Student: What is the target?

Tutor: Peptide deformylase from Eubacteriales, an enzyme that removes the formyl group from newly made bacterial proteins. The site combines glutamate-rich loops and strands with a partly hydrophobic helix.

Student: The target sequence is: MVRPIVKDKFLLSQKSAPADKNDLQTAQDMVETIAAHAEECVGMAANMIGVLKRIIVFQDLNRYIVMINPVIKWASPETYETNEGCLCHEGAKNVTRHEEIDVEFLDMRMKKCRVKYSGITAEIIQHEMDHLEGILI

The starting binder, a nanobody, is: QVQLVESGGGLVQPGGRLRLSCAASGFDMKGAYMQWYRQSPGTERELVAAIWMRNGQLDYGDSVKGRFTISRDNAKTTVYLEMNSLKPEDTATYYCSAIKSSPRYWGRGTQVTVSS

Backbone model:
């Protein structure tokens, strides 16, 4: 189901808890919600629909990718400065991002995956993972 | 306040060529992921080509690889889509899109029609 976007900074500043198979409906709701906002949104953490679980969804080319309990296992020493905005709040913030990341996560079948990302996709993943820590970005 | 404006669409014969342009106002393309999407009636929007303005990294959809080229001007204020060897299935509205992390912006589109 498509869910309302949460704008409450208090909720958005909370750390998210690990997800399990009982949270797969939330992951599906996130896919439907981000697709309903495709005009303005390319990435989302579960707290943006009011659920404090470690789930992110983002657009990669023509597909939406779900990551359950994502963990950066390795990040490149090469970094860059960028200015990032978010659907949940006004303005943009300057942040430092790694050029490459190696991410371990569970997919929608709860299968363990480990994938290296670079480019804009790596930036989006790092942005959404900040939301899991309650960072307002 | 952010506006993306596409131009260069039109009617062209099969095998023909067109060049689309996308310009922005209220928006600095530096650091953005600039994209061309297209949509035919009754279909979903489809990624055609993309360029990361930070480092020049390119991505292409499989159906246009080798025929279309995305590029940018030296000032990084305009993105182009050069379309060669056009086919009737390339008929669509072409949209410029920009991503700065989470937010996405869209242009209003320009029509490309490939027909004899």
């Amino acid at each position: 189901m498509v869910r309302p976007i949460v704008k409450d900074k208090f909720l958005l500043s909370q750390k998210s808890a690990p997800a399990d198979k009982n949270d797969l409906q939330t992951a599906q709701d996130m896919v439907e919600t981000i697709a309903a906002h495709a005009e303005e949104c390319v990435g989302m953490a579960a707290n943006m629909i009011g659920v404090l679980k470690r789930i992110i969804v983002f657009q990669d080319l023509n597909r939406y990718i779900v990551m359950i309990n994502p963990v950066i296992k390795w990040a490149s020493p090469e970094t860059y400065e960028t200015n990032e905005g978010c659907l949940c709040h006004e303005g943009a913030k300057n942040v430092t991002r790694h050029e490459e990341i190696d991410v371990e996560f569970l997919d929608m079948r709860m299968k363990k995956c480990r994938v290296k990302y670079s480019g804009i996709t790596a930036e989006i993943i790092q942005h959404e993972m900040d939301h899991l820590e309650g960072i307002l970005i | 306040q952010v506006q993306l404006v596409e131009s260069g669409g039109g009617l062209v014969q099969p095998g023909g060529r067109l060049r689309l342009s996308c310009a922005a106002s209220g928006f600095d393309m530096k650091g953005a992921y600039m994209q061309w999407y297209r949509q035919s009636p009754g279909t979903e929007r489809e990624l055609v080509a993309a360029i990361w303005m930070r480092n020049g990294q390119l991505d292409y959809g499989d159906s246009v690889k080798g025929r279309f080229t995305i590029s940018r001007d030296n000032a990084k204020t305009t993105v182009y889509l050069e379309m060669n060897s056009l086919k009737p299935e390339d008929t669509a509205t072409y949209y410029c899109s920009a991503i700065k992390s989470s937010p996405r912006y869209w242009g209003r589109g320009t029509q490309v029609t490939v027909s004899s």

Tutor: Numbering runs sequentially along each chain, without an antibody scheme. All structures and binding changes here are computed predictions, unconfirmed by measurement. Each mutant alters the binder and is compared with the baseline, the best design so far.

Student: True or false: tyrosine 33 to tryptophan, serine 102 to threonine and arginine 104 to glycine weaken binding.

Tutor: True, as predicted. In the baseline, CDR1's Tyr33 rests on target Ile120, while CDR3's Ser102 and Arg104 hydrogen-bond to the target loop around Val42. The mutant has no reliable pose, so the cause is unclear.

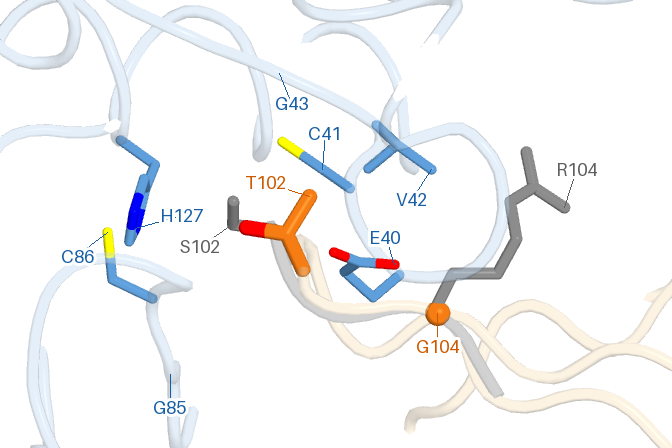
Serine 102 to threonine and arginine 104 to glycine, overlaid on the earlier pose near target Glu40, Val42 and His127, with old side chains gray, new ones orange and the target blue. Throughout, dashed lines are the polar contacts of just the one model drawn; the text follows the consensus of the predictions, so the two can differ.

Student: Where does tryptophan 52 to tyrosine with arginine 104 to isoleucine stand?

Tutor: Behind the baseline in predicted binding. CDR2's Trp52 covers target Tyr80, Gly119 and Ile120. A smaller ring may cover less, but the mutant's placement is too uncertain to tell.

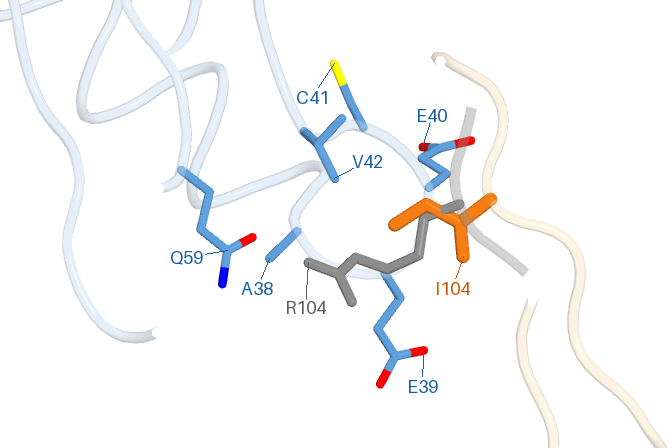
Arginine 104 to isoleucine, near target Glu39, Glu40 and Gln59.

Student: How do arginine 54 to serine and serine 101 to aspartate change affinity?

Tutor: They are predicted to lower it sharply. No dependable pose emerges, but serine cannot keep the salt bridge from CDR2's Arg54 to target Glu99. Aspartate may also be repelled by target Glu84 and Glu123, Ser101's hydrogen-bond partners.

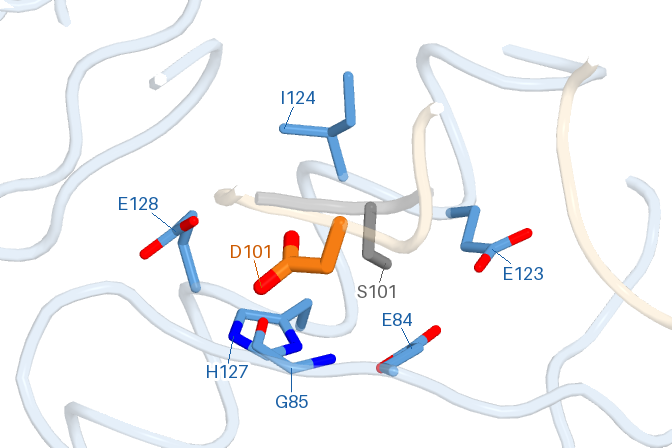
Serine 101 to aspartate, near target Glu84 and Glu123.

Student: True or false: isoleucine 99 to methionine with serine 101 to valine weakens binding.

Tutor: False, predicted binding is much stronger, and this becomes the baseline. In CDR3, Met99 touches target Val42 as isoleucine does. Val101 trades serine's hydrogen bonds for packing against target Glu84, Glu123 and His127, while binder Ser102 gains backbone bonds to target Gly85 and Cys86. Filling this space may matter more than pairing with the acids, though neither mutation is tested alone.

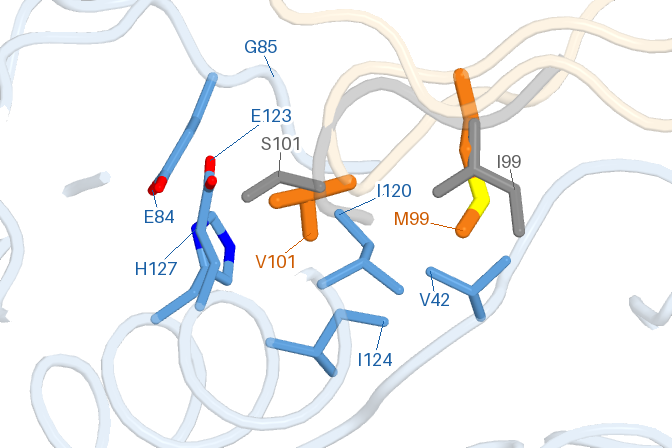
Serine 101 to valine and isoleucine 99 to methionine, near target Val42, Glu84, Glu123 and His127.

Student: Where do tryptophan 52 to alanine, valine 101 to glycine and serine 102 to threonine leave the binder?

Tutor: Far behind the baseline, by prediction, with no trustworthy pose. Alanine and glycine remove the bulk that meets target Tyr80 and His127, respectively, a plausible cause. Threonine's share is unknown.

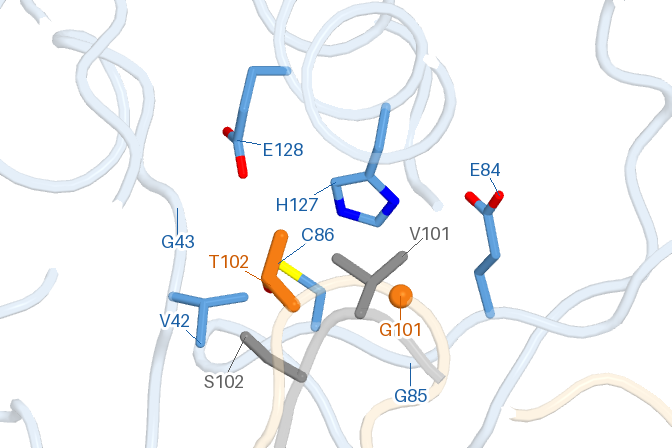
Serine 102 to threonine and valine 101 to glycine, near target Val42, Gly85 and His127.

Student: How do tyrosine 33 to phenylalanine and arginine 104 to glutamine affect affinity?

Tutor: Expected affinity falls. Phe33 keeps target Ile120 and adds Gly119, but binder Trp52 slips off Ile120. Gln104 still touches target Glu40, without arginine's hydrogen bonds to it and Gln59. Binder Ser102 loses bonds too, suggesting a looser fit overall.

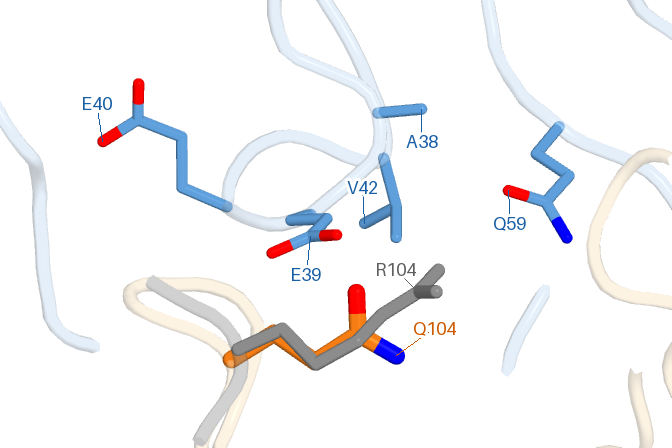
Arginine 104 to glutamine, near target Glu40 and Gln59.

Student: True or false: lysine 100 to tyrosine with arginine 104 to leucine weakens binding.

Tutor: False, modelled binding strengthens, and both carry forward. CDR3's Tyr100 keeps lysine's backbone bond to target Gly85 and lays its ring against Asn83. Leu104 holds no lasting contact and binder Ser102 loses bonds, but binder Trp52 reaches target Glu123 and binder Gln57 bonds to Ile120's backbone. Arginine at 104 seems dispensable despite the nearby acids.

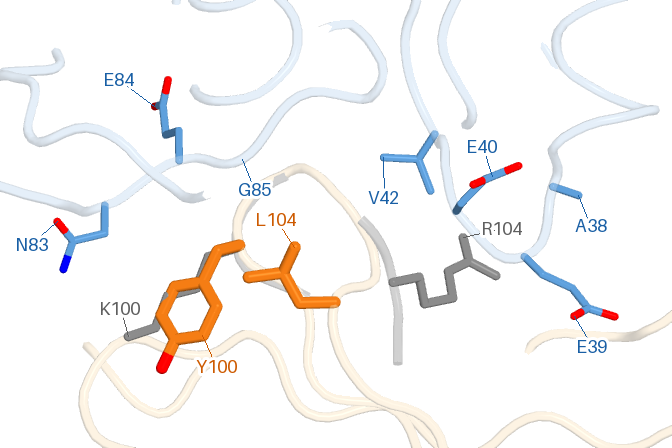
Lysine 100 to tyrosine and arginine 104 to leucine, near target Glu40, Asn83 and Gly85.

Student: Where does aspartate 59 to glycine with proline 103 to valine stand?

Tutor: Far behind the baseline in predicted binding. CDR2's Asp59 touches target Leu61, and CDR3's Pro103 lies along target Glu39 to Val42. The mutant cannot be placed with confidence, so the drop is unexplained.

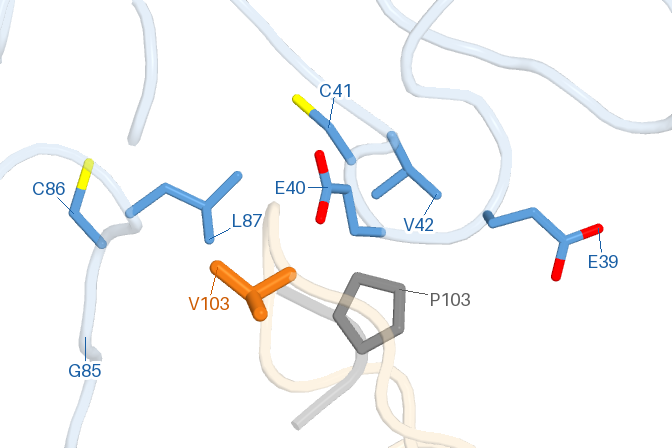
Proline 103 to valine, near target Glu39, Glu40, Cys41 and Val42.

Student: How do glycine 31 to threonine, tyrosine 100 to glutamine and proline 103 to methionine change affinity?

Tutor: They are predicted to raise it, giving a new baseline with a shifted pose. CDR1's Thr31 hydrogen-bonds to target Thr82, where glycine has no steady contact. Gln100 replaces ring packing with a hydrogen bond to target Asn83 and touches Glu84. Met103 leaves proline's site for target Gly85, Cys86 and Leu87, which suit a flexible, nonpolar chain. Binder Val101 gains target Ile120 and Ile124, while some framework contacts disappear. The credit cannot be divided.

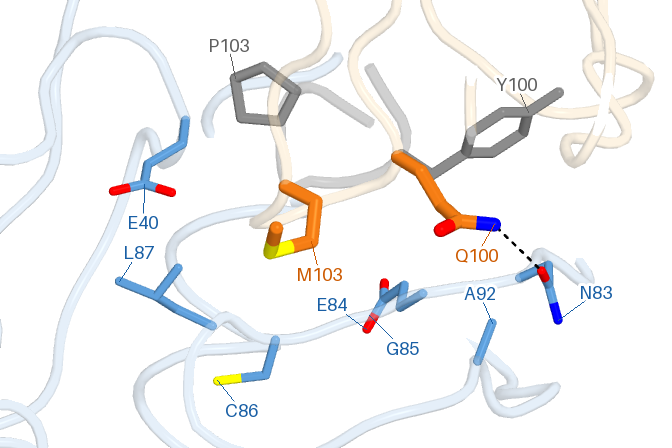
Proline 103 to methionine and tyrosine 100 to glutamine, near target Asn83, Glu84, Cys86 and Leu87.

Student: True or false: tyrosine 33 to phenylalanine, arginine 54 to isoleucine and valine 101 to methionine weaken binding.

Tutor: True, greatly so in the predictions. Phe33 and Met101 keep their predecessors' contacts. Ile54 still meets target Tyr80 but cannot form the salt bridge to Glu99, and binder Thr31 loses its bond to target Thr82. Those polar losses may explain the drop.

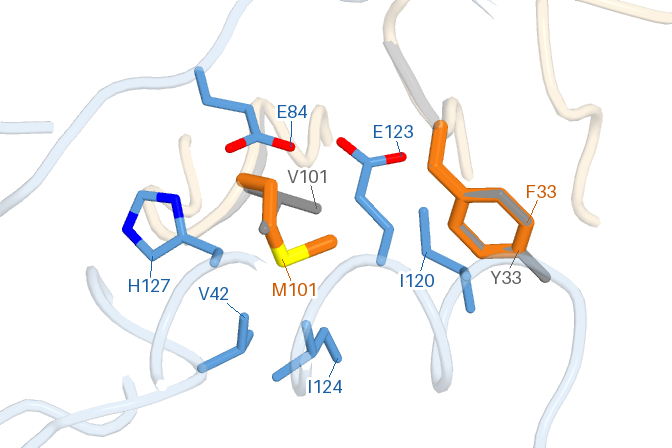
Valine 101 to methionine and tyrosine 33 to phenylalanine, near target Ile120, Ile124 and His127.

Student: Where does tyrosine 33 to phenylalanine with valine 101 to glutamine stand?

Tutor: Far behind the baseline in computed binding. Phe33 stays on target Ile120. Gln101 makes hydrogen bonds to target Asn83, Arg97, Glu123 and His127 but abandons Ile120 and Ile124, and binder Met103 leaves target Gly85 and Cys86. Polar bonds seem a poor exchange for that packing.

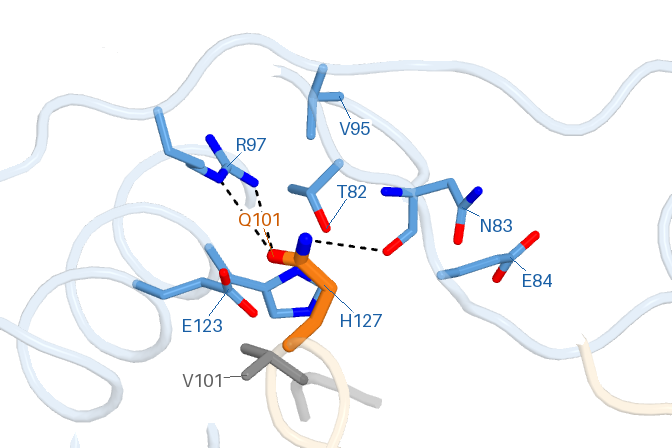
Valine 101 to glutamine, near target Asn83, Arg97, Glu123 and His127.

Student: How do threonine 31 to valine and arginine 54 to serine change affinity?

Tutor: Predicted affinity drops steeply. Val31 has threonine's shape and still touches target Thr82, but lacks the hydroxyl to bond with it. Ser54 only grazes target Tyr80 and loses the Glu99 salt bridge. This edge appears to need polar partners with enough reach.

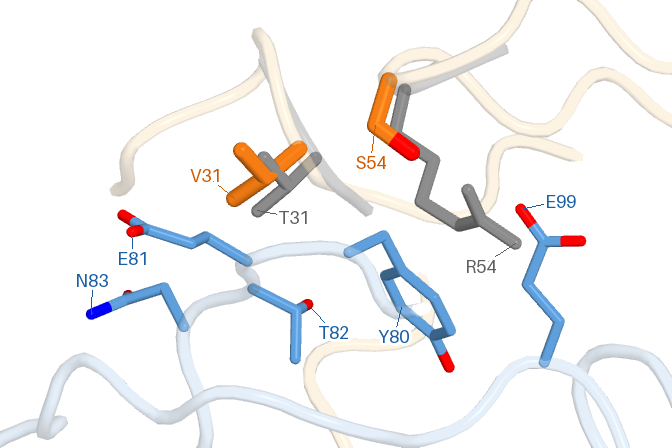
Threonine 31 to valine and arginine 54 to serine, near target Tyr80, Thr82 and Glu99.

Student: True or false: valine 101 to threonine with leucine 104 to lysine weakens binding.

Tutor: True, it is predicted to weaken. Thr101 gains a hydrogen bond to target Glu123 but loses Ile120 and the backbone bond to Gly85. In this baseline Leu104 touches target Glu40 and Val42; lysine keeps only Glu40, without a salt bridge. Both mutations give up nonpolar contact, a likely cost.

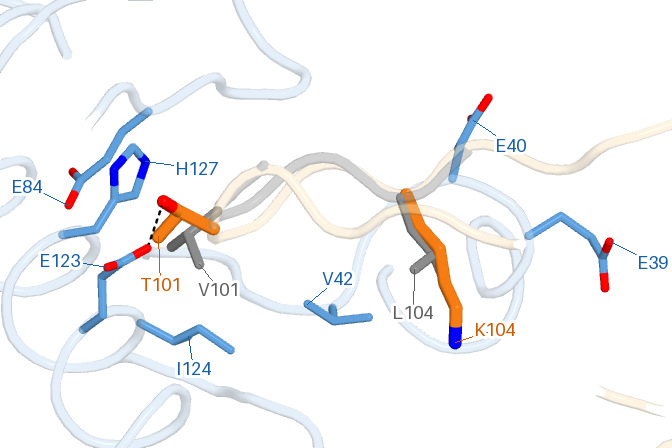
Valine 101 to threonine and leucine 104 to lysine, near target Glu40, Val42 and Glu123.

Student: Where does serine 102 to tyrosine with leucine 104 to lysine stand?

Tutor: Far behind the baseline, by prediction. Tyr102 keeps serine's hydrogen bond to target Glu128 and adds packing around Cys41 and His127, but loses the backbone bonds to Val42 and Gly85. Lys104 moves to target Glu39, and binder Thr31 leaves target Thr82. The bulky ring may push the binder out of position.

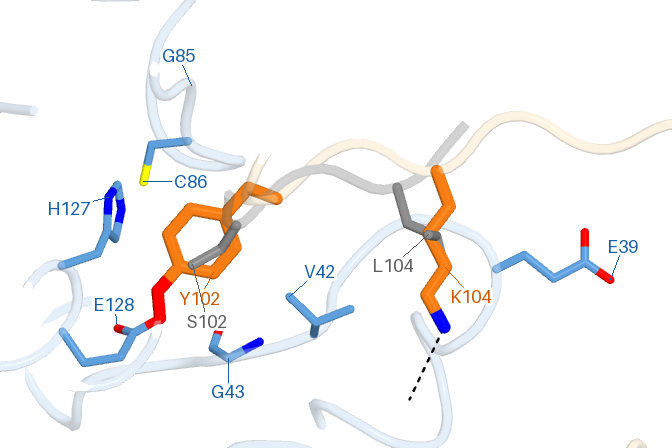
Serine 102 to tyrosine and leucine 104 to lysine, near target Glu39, Val42, Gly85 and Glu128.

Student: How do tyrosine 33 to phenylalanine and leucine 104 to phenylalanine change affinity?

Tutor: They are expected to lower it. Phe33 retains target Ile120, and Phe104 keeps leucine's contacts while adding target Glu39. The contacts do not explain this decline.

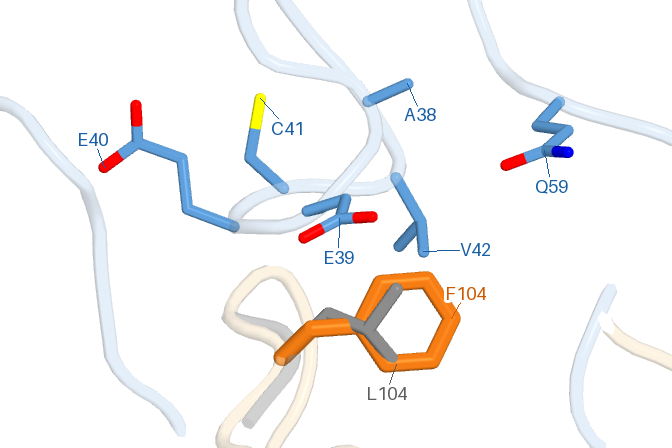
Leucine 104 to phenylalanine, near target Glu39, Glu40 and Val42.

Student: True or false: tryptophan 52 to threonine with serine 102 to asparagine weakens binding.

Tutor: True, modelled binding is weaker. Asn102 preserves serine's bonds and adds contact with target Gly43 and His127. Thr52 loses tryptophan's hold on target Tyr80, Gly119 and Ile120, and binder Thr31 loses its hydrogen bond. The missing ring is the likelier cause.

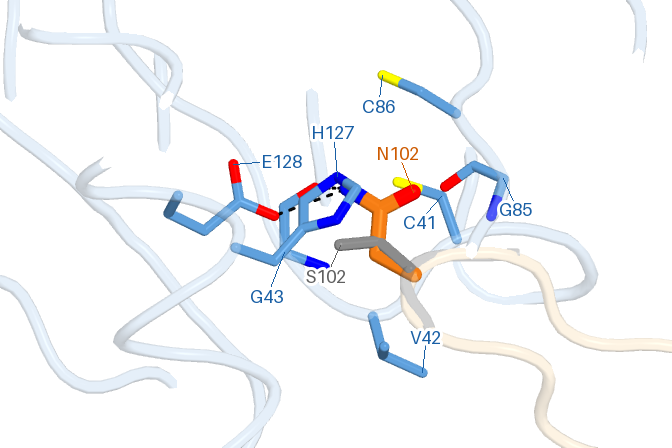
Serine 102 to asparagine, near target Val42, Gly43, His127 and Glu128.

Student: Which design is best overall?

Tutor: The baseline with Thr31, Met99, Gln100, Val101, Met103 and Leu104, predicted to bind far better than the start, in a confident pose: QVQLVESGGGLVQPGGRLRLSCAASGFDMKTAYMQWYRQSPGTERELVAAIWMRNGQLDYGDSVKGRFTISRDNAKTTVYLEMNSLKPEDTATYYCSAMQVSMLYWGRGTQVTVSS

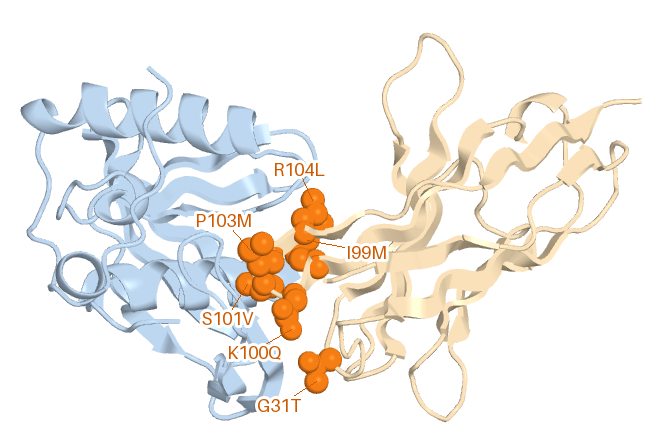
The final complex, target pale blue and binder pale orange, with side chains that differ from the start as orange spheres.

Student: What does this target want from a binder?

Tutor: The predictions favor a largely nonpolar CDR3, with compact Val101 against target Ile120, Ile124 and His127, Met99 and Leu104 on Val42, and Met103 by Leu87. Small Ser102 bonds to the backbone of target Val42 and Gly85 and to Glu128. Binder Trp52 and Tyr33 supply aromatic cover around target Ile120.

Around that core, they favor polar partners: binder Thr31 for target Thr82, Gln100 for Asn83, Arg54 for Glu99 and framework Arg45 for Glu39.

They argue against shrinking Trp52, replacing Arg54 or Tyr33, making position 101 polar, enlarging Ser102, or putting lysine at 104 just because acids are nearby. Since these mutations always come in combinations, each preference remains an inference.